# Tuning a minibinder against a plant U-box protein

The target is U-box domain-containing protein 4 from flowering plants, and the sequence used here may be just one domain of it.

Target sequence: MKSLIYVLKKGTETSKQNAACALLSLTLVEENKTSIRASRAIPPLVSLLLNGSSRGKNDALTTLYKLCSLRQNKERAMSAGAVKPLVKLVAEQGSSMAEKTMVVLNNLVGIQEGKDTIVEEGGIAALVEAIDGSINGKEFAVLTLLQLCVDSIRNIGFLVRGDGIPPLVALSQTGSVRVKHKVSQIKPHFFCE

Starting minibinder, 63 residues: MTREEYRRLRRRIDEAADDGSMVNAARLLEILIQVVSEPDDPYARELRDYAADILFRWAEEGR

Modelled complex:
Amino acid sequence: MKSLIYVLKKGTETSKQNAACALLSLTLVEENKTSIRASRAIPPLVSLLLNGSSRGKNDALTTLYKLCSLRQNKERAMSAGAVKPLVKLVAEQGSSMAEKTMVVLNNLVGIQEGKDTIVEEGGIAALVEAIDGSINGKEFAVLTLLQLCVDSIRNIGFLVRGDGIPPLVALSQTGSVRVKHKVSQIKPHFFCE
Amino acid sequence: MTREEYRRLRRRIDEAADDGSMVNAARLLEILIQVVSEPDDPYARELRDYAADILFRWAEEGR
């Protein structure tokens, strides 16, 4: 573990990519102890996500995708500044990484600090733009928007101002059965509260 | 949309703008969802902007 983290911090671009792949391979053996010990690799993985080549970004994203299933690692990723490069990647239409990126953002939105940071980085506008994409991942964009808005009048304001309502209605009519179901959950259905 | 429809929907928004509760925010969203038009419809755009201004005002006042 220490050697992989050292290479992620100090290695060449190729060595960082190989270290990210090696770390992913260790976590796919599915040991909770490996994922806990990998928490110290999260800051250099976030740096690779931000600053790496397309391959380096993809390798870092895939490894973070696996590691962020643990709450400790979600919190570490946010503290390392992961939200900014993730929102940027969502905004890049046609990116092959967009689906994984939206899954990672949906994991982070489960934490209040994650909600606040995603909004601060312009994530609502980026997620609304992602809904117009043709690739898988729209359900995660819808879920993330739902969680941002559920208890926040301010975030509802951002959704409305960002023209988020028309594309969500369009998805409720033309999207897959799973996407249509998720979109139908945006409107509160009860009036007694 | 027609100007008559715009006036009716604006009145409904004004009626929902009593206070900055999540119940009234949900009523604003319900109105906007029911009135989906082409993205370039100027009346529909104006209603969305008006509702957003109300929501932001509530966020500043109601906390």
């Amino acid at each position: 573990m220490k050697s992989l983290i050292y290479v992620l911090k100090k290695g060449t671009e190729t060595s960082k990519q190989n270290a990210a792949c090696a770390l992913l391979s260790l976590t796919l053996v599915e040991e909770n102890k490996t994922s806990i010990r990998a928490s110290r690799a999260i800051p250099p993985l976030v740096s690779l996500l931000l600053n790496g080549s397309s391959r380096g970004k993809n390798d870092a994203l895939t490894t973070l995708y696996k590691l962020c299933s643990l709450r400790q690692n979600k919190e570490r990723a946010m503290s390392a500044g992961a939200v900014k490069p993730l929102v940027k990647l969502v905004a890049e239409q046609g990116s092959s990484m967009a689906e994984k990126t939206m899954v990672v953002l949906n994991n982070l939105v489960g934490i209040q600090e994650g909600k606040d940071t995603i909004v601060e980085e312009g994530g609502i506008a980026a997620l609304v733009e992602a809904i117009d994409g043709s690739i898988n991942g729209k359900e995660f964009a819808v879920l993330t928007l739902l969680q941002l808005c559920v208890d926040s009048i301010r975030n509802i304001g951002f959704l409305v101002r960002g023209d988020g309502i028309p594309p969500l209605v369009a998805l409720s009519q033309t999207g897959s059965v799973r996407v249509k179901h998720k979109v139908s959950q945006i409107k509160p259905h009860f009036f007694c509260e | 949309m027609t100007r008559e429809e715009y006036r009716r929907l604006r009145r409904r928004i004004d009626e929902a703008a009593d206070d900055g509760s999540m119940v009234n925010a949900a009523r604003l969203l319900e109105i906007l969802i029911q009135v989906v038009s082409e993205p370039d419809d100027p009346y529909a755009r104006e209603l969305r902007d008006y509702a957003a201004d109300i929501l932001f005002r509530w966020a500043e006042e109601g906390r």

The site is mostly helical. Target residues I153, I156, G157, F158 and V160 form a largely nonpolar patch, bordered by the charged D151, R154 and R161. The binder lays its second and third helices against this surface, with helix 2 also reaching target V169 and K187.

Every structure described here is computed, and every gain, loss or tie is likewise an estimate rather than a measurement.

## Trial 1: G20R and A26R

Binder G20, in a loop, only grazes target I153, while A26 in helix 2 has no consistent partner. With both changed to arginine, binding is predicted to improve, and the pair is carried forward.

R20 rests against I153. R26 forms a salt bridge with target D151, hydrogen bonds to the backbone of V150 and F190, and lies against F190 and F191. Elsewhere, binder M22 picks up target S152, and binder F56 loses target F158. Arginine's reach and hydrogen-bonding tip plausibly suit this edge of the site, but neither mutation can be credited alone.

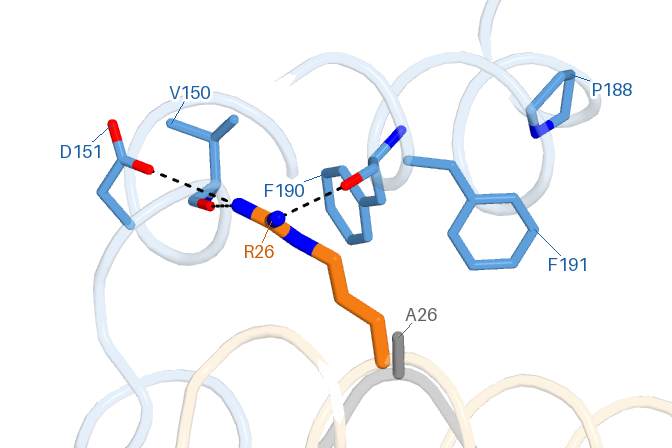
A26R with target V150, D151, F190 and F191, showing the old side chain in gray, the new one in orange and target residues in blue. These views use one predicted model apiece and draw its polar contacts as dashes; the text follows the consensus of the predictions, so the two can differ.

## Trial 2: G62L

Binder G62, at the end of helix 3, makes no lasting contact with the target. Predicted affinity goes up with leucine, making this the best design so far.

L62 settles against target I153 and R154. Binder A59 also gains target F158, while R20 loses I153. The leucine may help by covering nonpolar surface that glycine cannot reach.

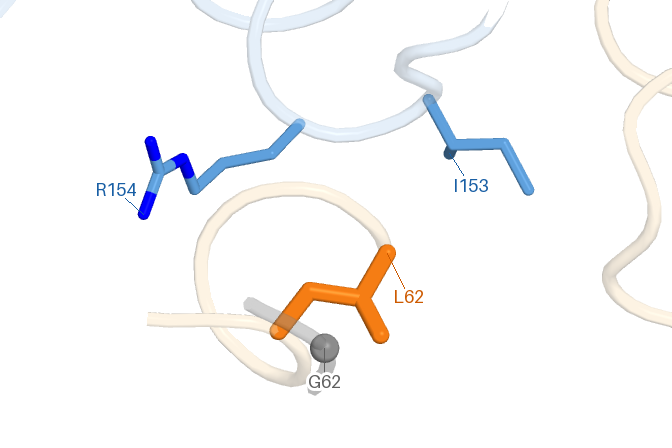
G62L with target I153 and R154.

## Trial 3: I33R and A59V

Binder I33, in helix 2, brushes target I165, V169 and F191. A59, in helix 3, sits against target R154, G157 and F158. The double mutant falls far short of the best design so far in predicted binding and is dropped.

No reliable bound arrangement emerges, so there are no new contacts to read. A charge among nonpolar residues could be responsible, as could extra bulk at position 59.

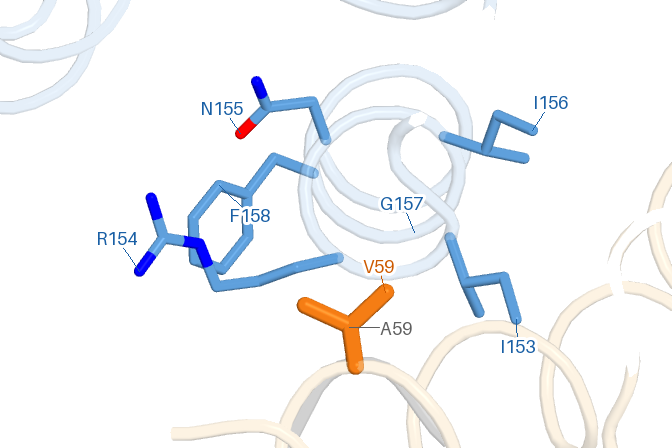
A59V, with the variant laid onto the earlier design's pose beside target I153 through F158.

## Trial 4: A25L and L29I

In binder helix 2, A25 contacts target I153, and L29 contacts I165 and F190. Making both mutations would be expected to weaken binding greatly, so neither is kept.

The binder shifts, with L25 meeting target I156 and I29 meeting F190 and F191. Binder M22 loses D151, and A59 loses G157 and F158. Added bulk at 25 or altered branching at 29 may disturb how both helices sit, though their effects cannot be separated.

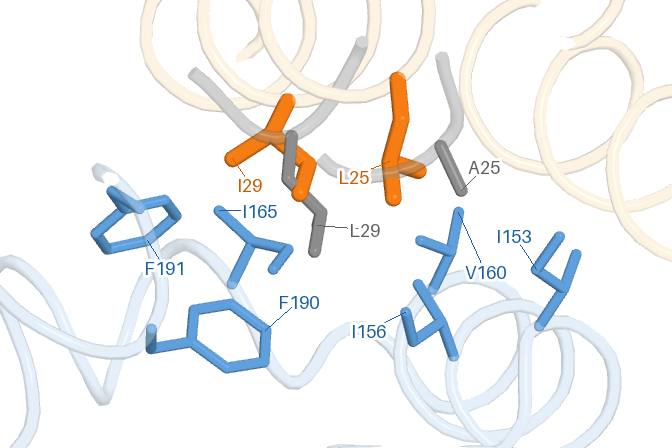
A25L and L29I with target I153, I156, I165, F190 and F191.

## Trial 5: R63Q

R63, the binder's last residue, makes only glancing contact with target R154. Computed affinity stays about level with glutamine, and arginine remains.

Q63 leans on target F158. Removing a positive charge near target arginines might seem useful, but a chain end is probably too mobile for the change to matter much.

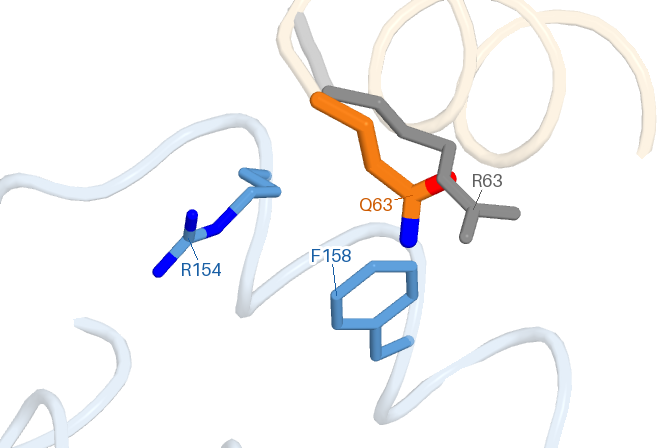
R63Q with target R154 and F158.

## Trial 6: I33V

Valine shortens binder I33, which lightly touches target I165, V169 and F191. This variant roughly matches the best design so far in modelled binding and is not adopted.

V33 packs against V169. A slightly smaller nonpolar side chain seems to serve equally well here.

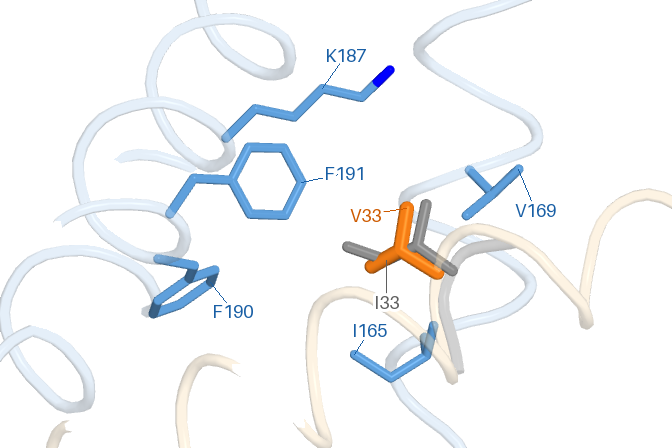
I33V with target I165, V169, K187, F190 and F191.

## Trial 7: F56I

Binder F56, in helix 3, lies against target R161. If isoleucine takes its place, binding is expected to strengthen, so F56I joins the best design so far.

I56 keeps R161 and adds target V160, while binder L32 gains target I165. The more compact side chain may fit this surface better than the ring, letting the neighboring helix settle too.

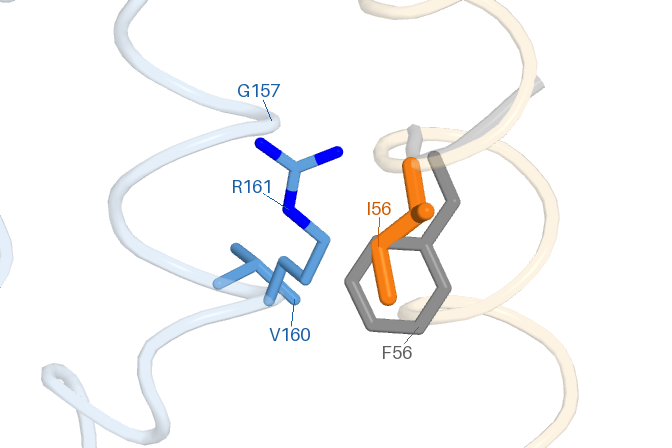
F56I with target G157, V160 and R161.

## Trial 8: I33M

In the updated design, binder I33 rests on target F191. Methionine leaves predicted affinity essentially flat, and isoleucine stays.

M33 contacts target V169 instead. Trading one nonpolar partner for another apparently brings no net benefit.

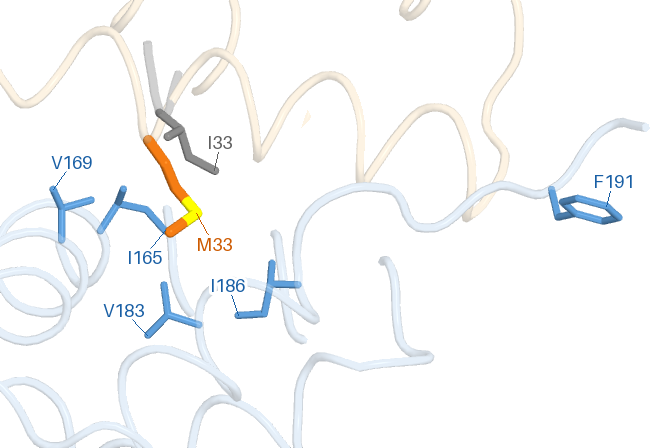
I33M with target I165, V169, V183, I186 and F191.

## Trial 9: A59F

Phenylalanine replaces binder A59, whose methyl group sits against target R154, G157 and F158. The resulting binder is predicted to bind far worse than the best design so far and is discarded.

It cannot be placed on the target with confidence. Because G157 has no side chain, a helix can approach closely there, probably leaving no room for an aromatic ring.

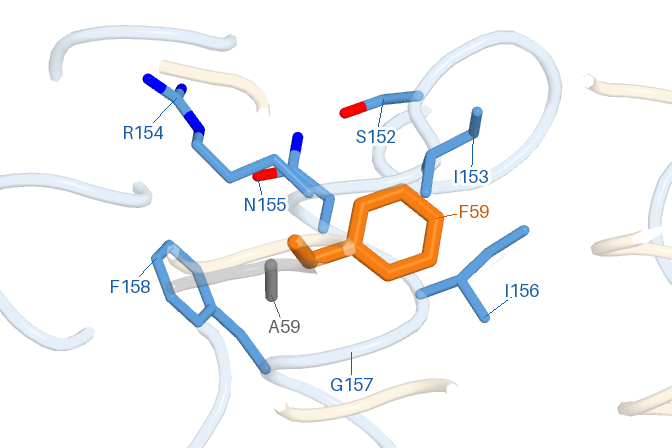
A59F, with the variant laid onto the earlier design's pose beside target S152 through F158.

## Trial 10: E30G

Binder E30, in helix 2, touches target C192. Cutting it back to glycine would be expected to leave binding much the same, and the glutamate is retained.

G30 just skims target F191. The C192 contact seems to contribute little, and even glycine, which usually destabilizes helices, is tolerated.

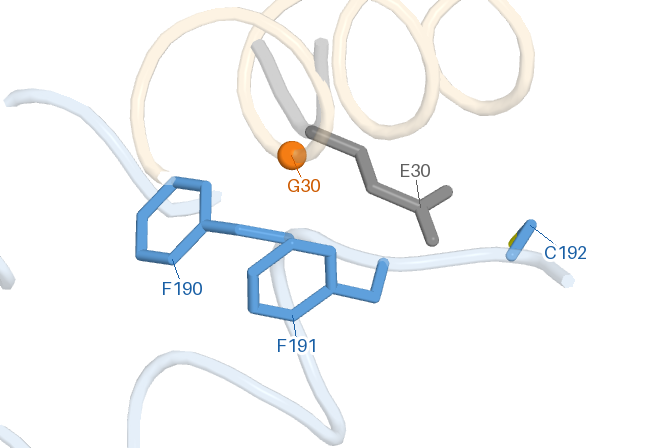
E30G with target F190, F191 and C192.

## Trial 11: A59V

Valine is now tried alone at binder A59, opposite target R154, G157 and F158. Predicted affinity drops sharply, so alanine stays.

V59 touches the same residues, so the contacts alone do not explain the loss. Crowding is a reasonable inference, since it fits both valine and phenylalanine. This mutation could also account for the result of trial 3, leaving the effect of I33R unknown.

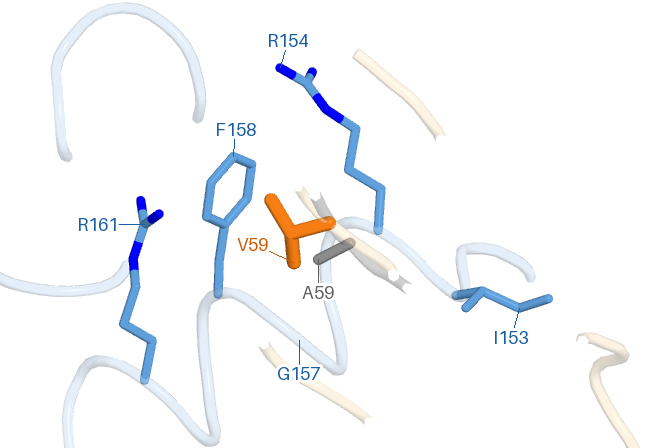
A59V with target I153, R154, G157, F158 and R161.

## Trial 12: S21T

Binder S21, in a loop, is barely within reach of target I153. The threonine variant about equals the best design so far in computed binding and is set aside.

T21 is just as marginal a partner for I153, suggesting that its extra methyl group finds little to cover.

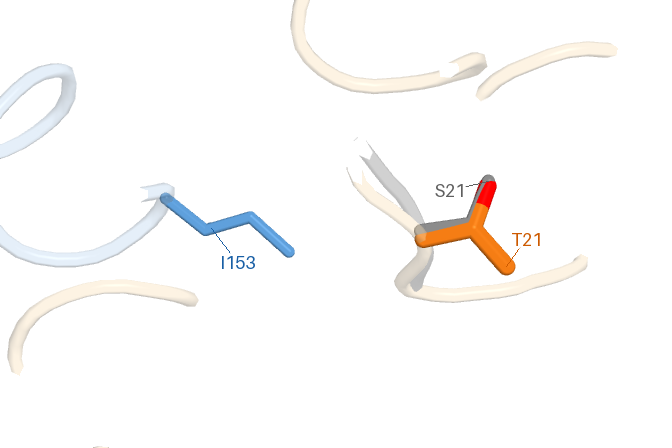
S21T with target I153.

## Trial 13: R26H

Binder R26 now forms salt bridges with target D151 and E193, hydrogen bonds to the V150 backbone and lies against F191. With histidine there, binding is predicted to change little, and arginine is kept.

H26 hydrogen bonds to the backbone of target F190, and binder M22 loses target I156. The salt bridges therefore appear dispensable, perhaps because water competes for exposed charges. Both side chains bond to the target's backbone, which may be the more useful feature.

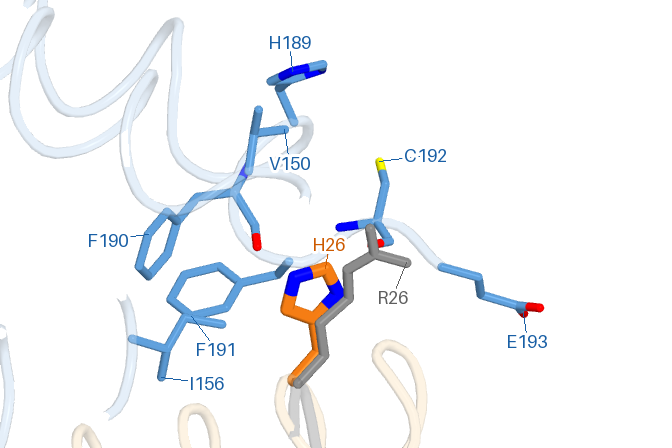
R26H with target V150, I156, F190, F191 and E193.

## Trial 14: L62G

This mutation returns binder L62, which covers target I153 and R154, to the original glycine. Modelled affinity holds roughly steady, and leucine remains in place.

G62 only brushes R154. The contacts do not explain why adding leucine helps in trial 2 while removing it costs so little now. F56I, adopted in between, may reduce the need for it, or the comparisons may be too imprecise to resolve its contribution.

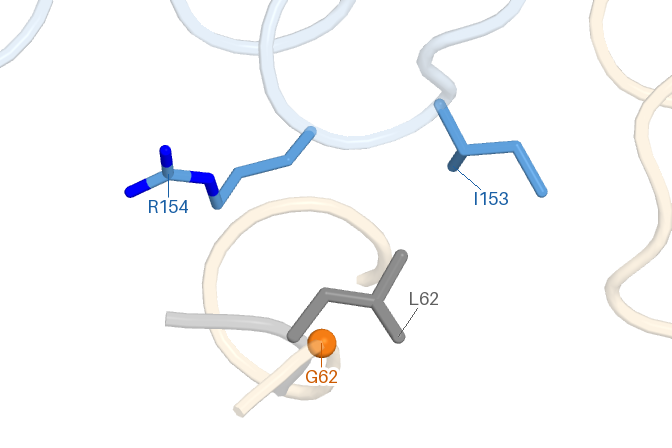
L62G with target I153 and R154.

## Trial 15: I33V

Valine is tried again at binder I33, which contacts target F191, this time with I56 present. The variant is on a par with the best design so far in predicted binding, so isoleucine stays.

V33 still reaches F191, which likely explains why the shorter side chain is enough.

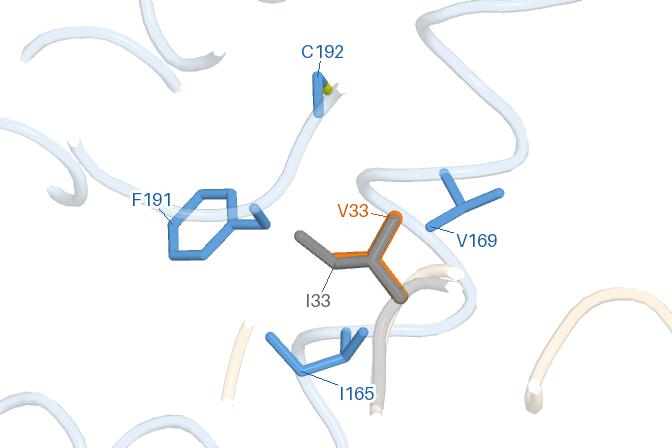
I33V with target I165, V169, F191 and C192.

## The final design

The best design overall comes from trial 7 and carries G20R, A26R, F56I and G62L. It is predicted to bind far better than the starting design, and its interface is modelled with confidence.

Final sequence: MTREEYRRLRRRIDEAADDRSMVNARRLLEILIQVVSEPDDPYARELRDYAADILIRWAEELR

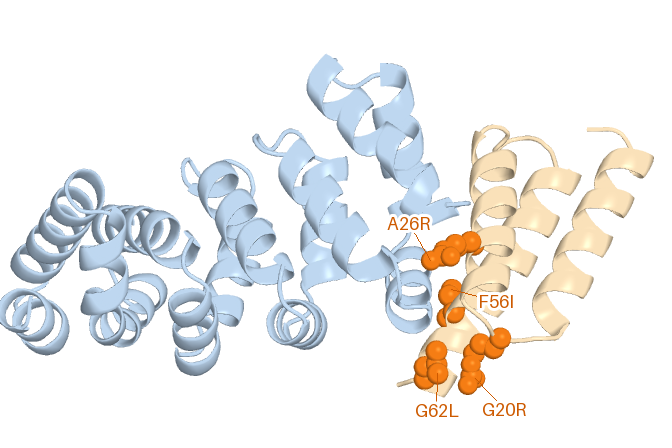
The final complex, with the target in pale blue, the binder in pale orange and side chains that differ from the start as orange spheres.

## What this target wants from a binder

The predictions favor a closely fitted nonpolar face spread over two helices. On binder helix 2, M22, A25, L29, L32 and V36 cover target I153, I156, V160, I165, V169, F190 and F191. On helix 3, L55, I56, W58 and A59 follow the target from I153 to R161.

Within that face, they favor alanine at binder position 59 and isoleucine over phenylalanine at 56, while 33 accepts isoleucine, valine or methionine. At the rim, arginines at 20 and 26 help when introduced together, although histidine serves about as well at 26. Leucine at 62 has mixed support, and the changes tried at 21, 30 and 63 make little difference.

The predictions argue against the A25L and L29I pair and, most clearly, against enlarging binder A59 opposite target G157, where even valine carries a large computed cost.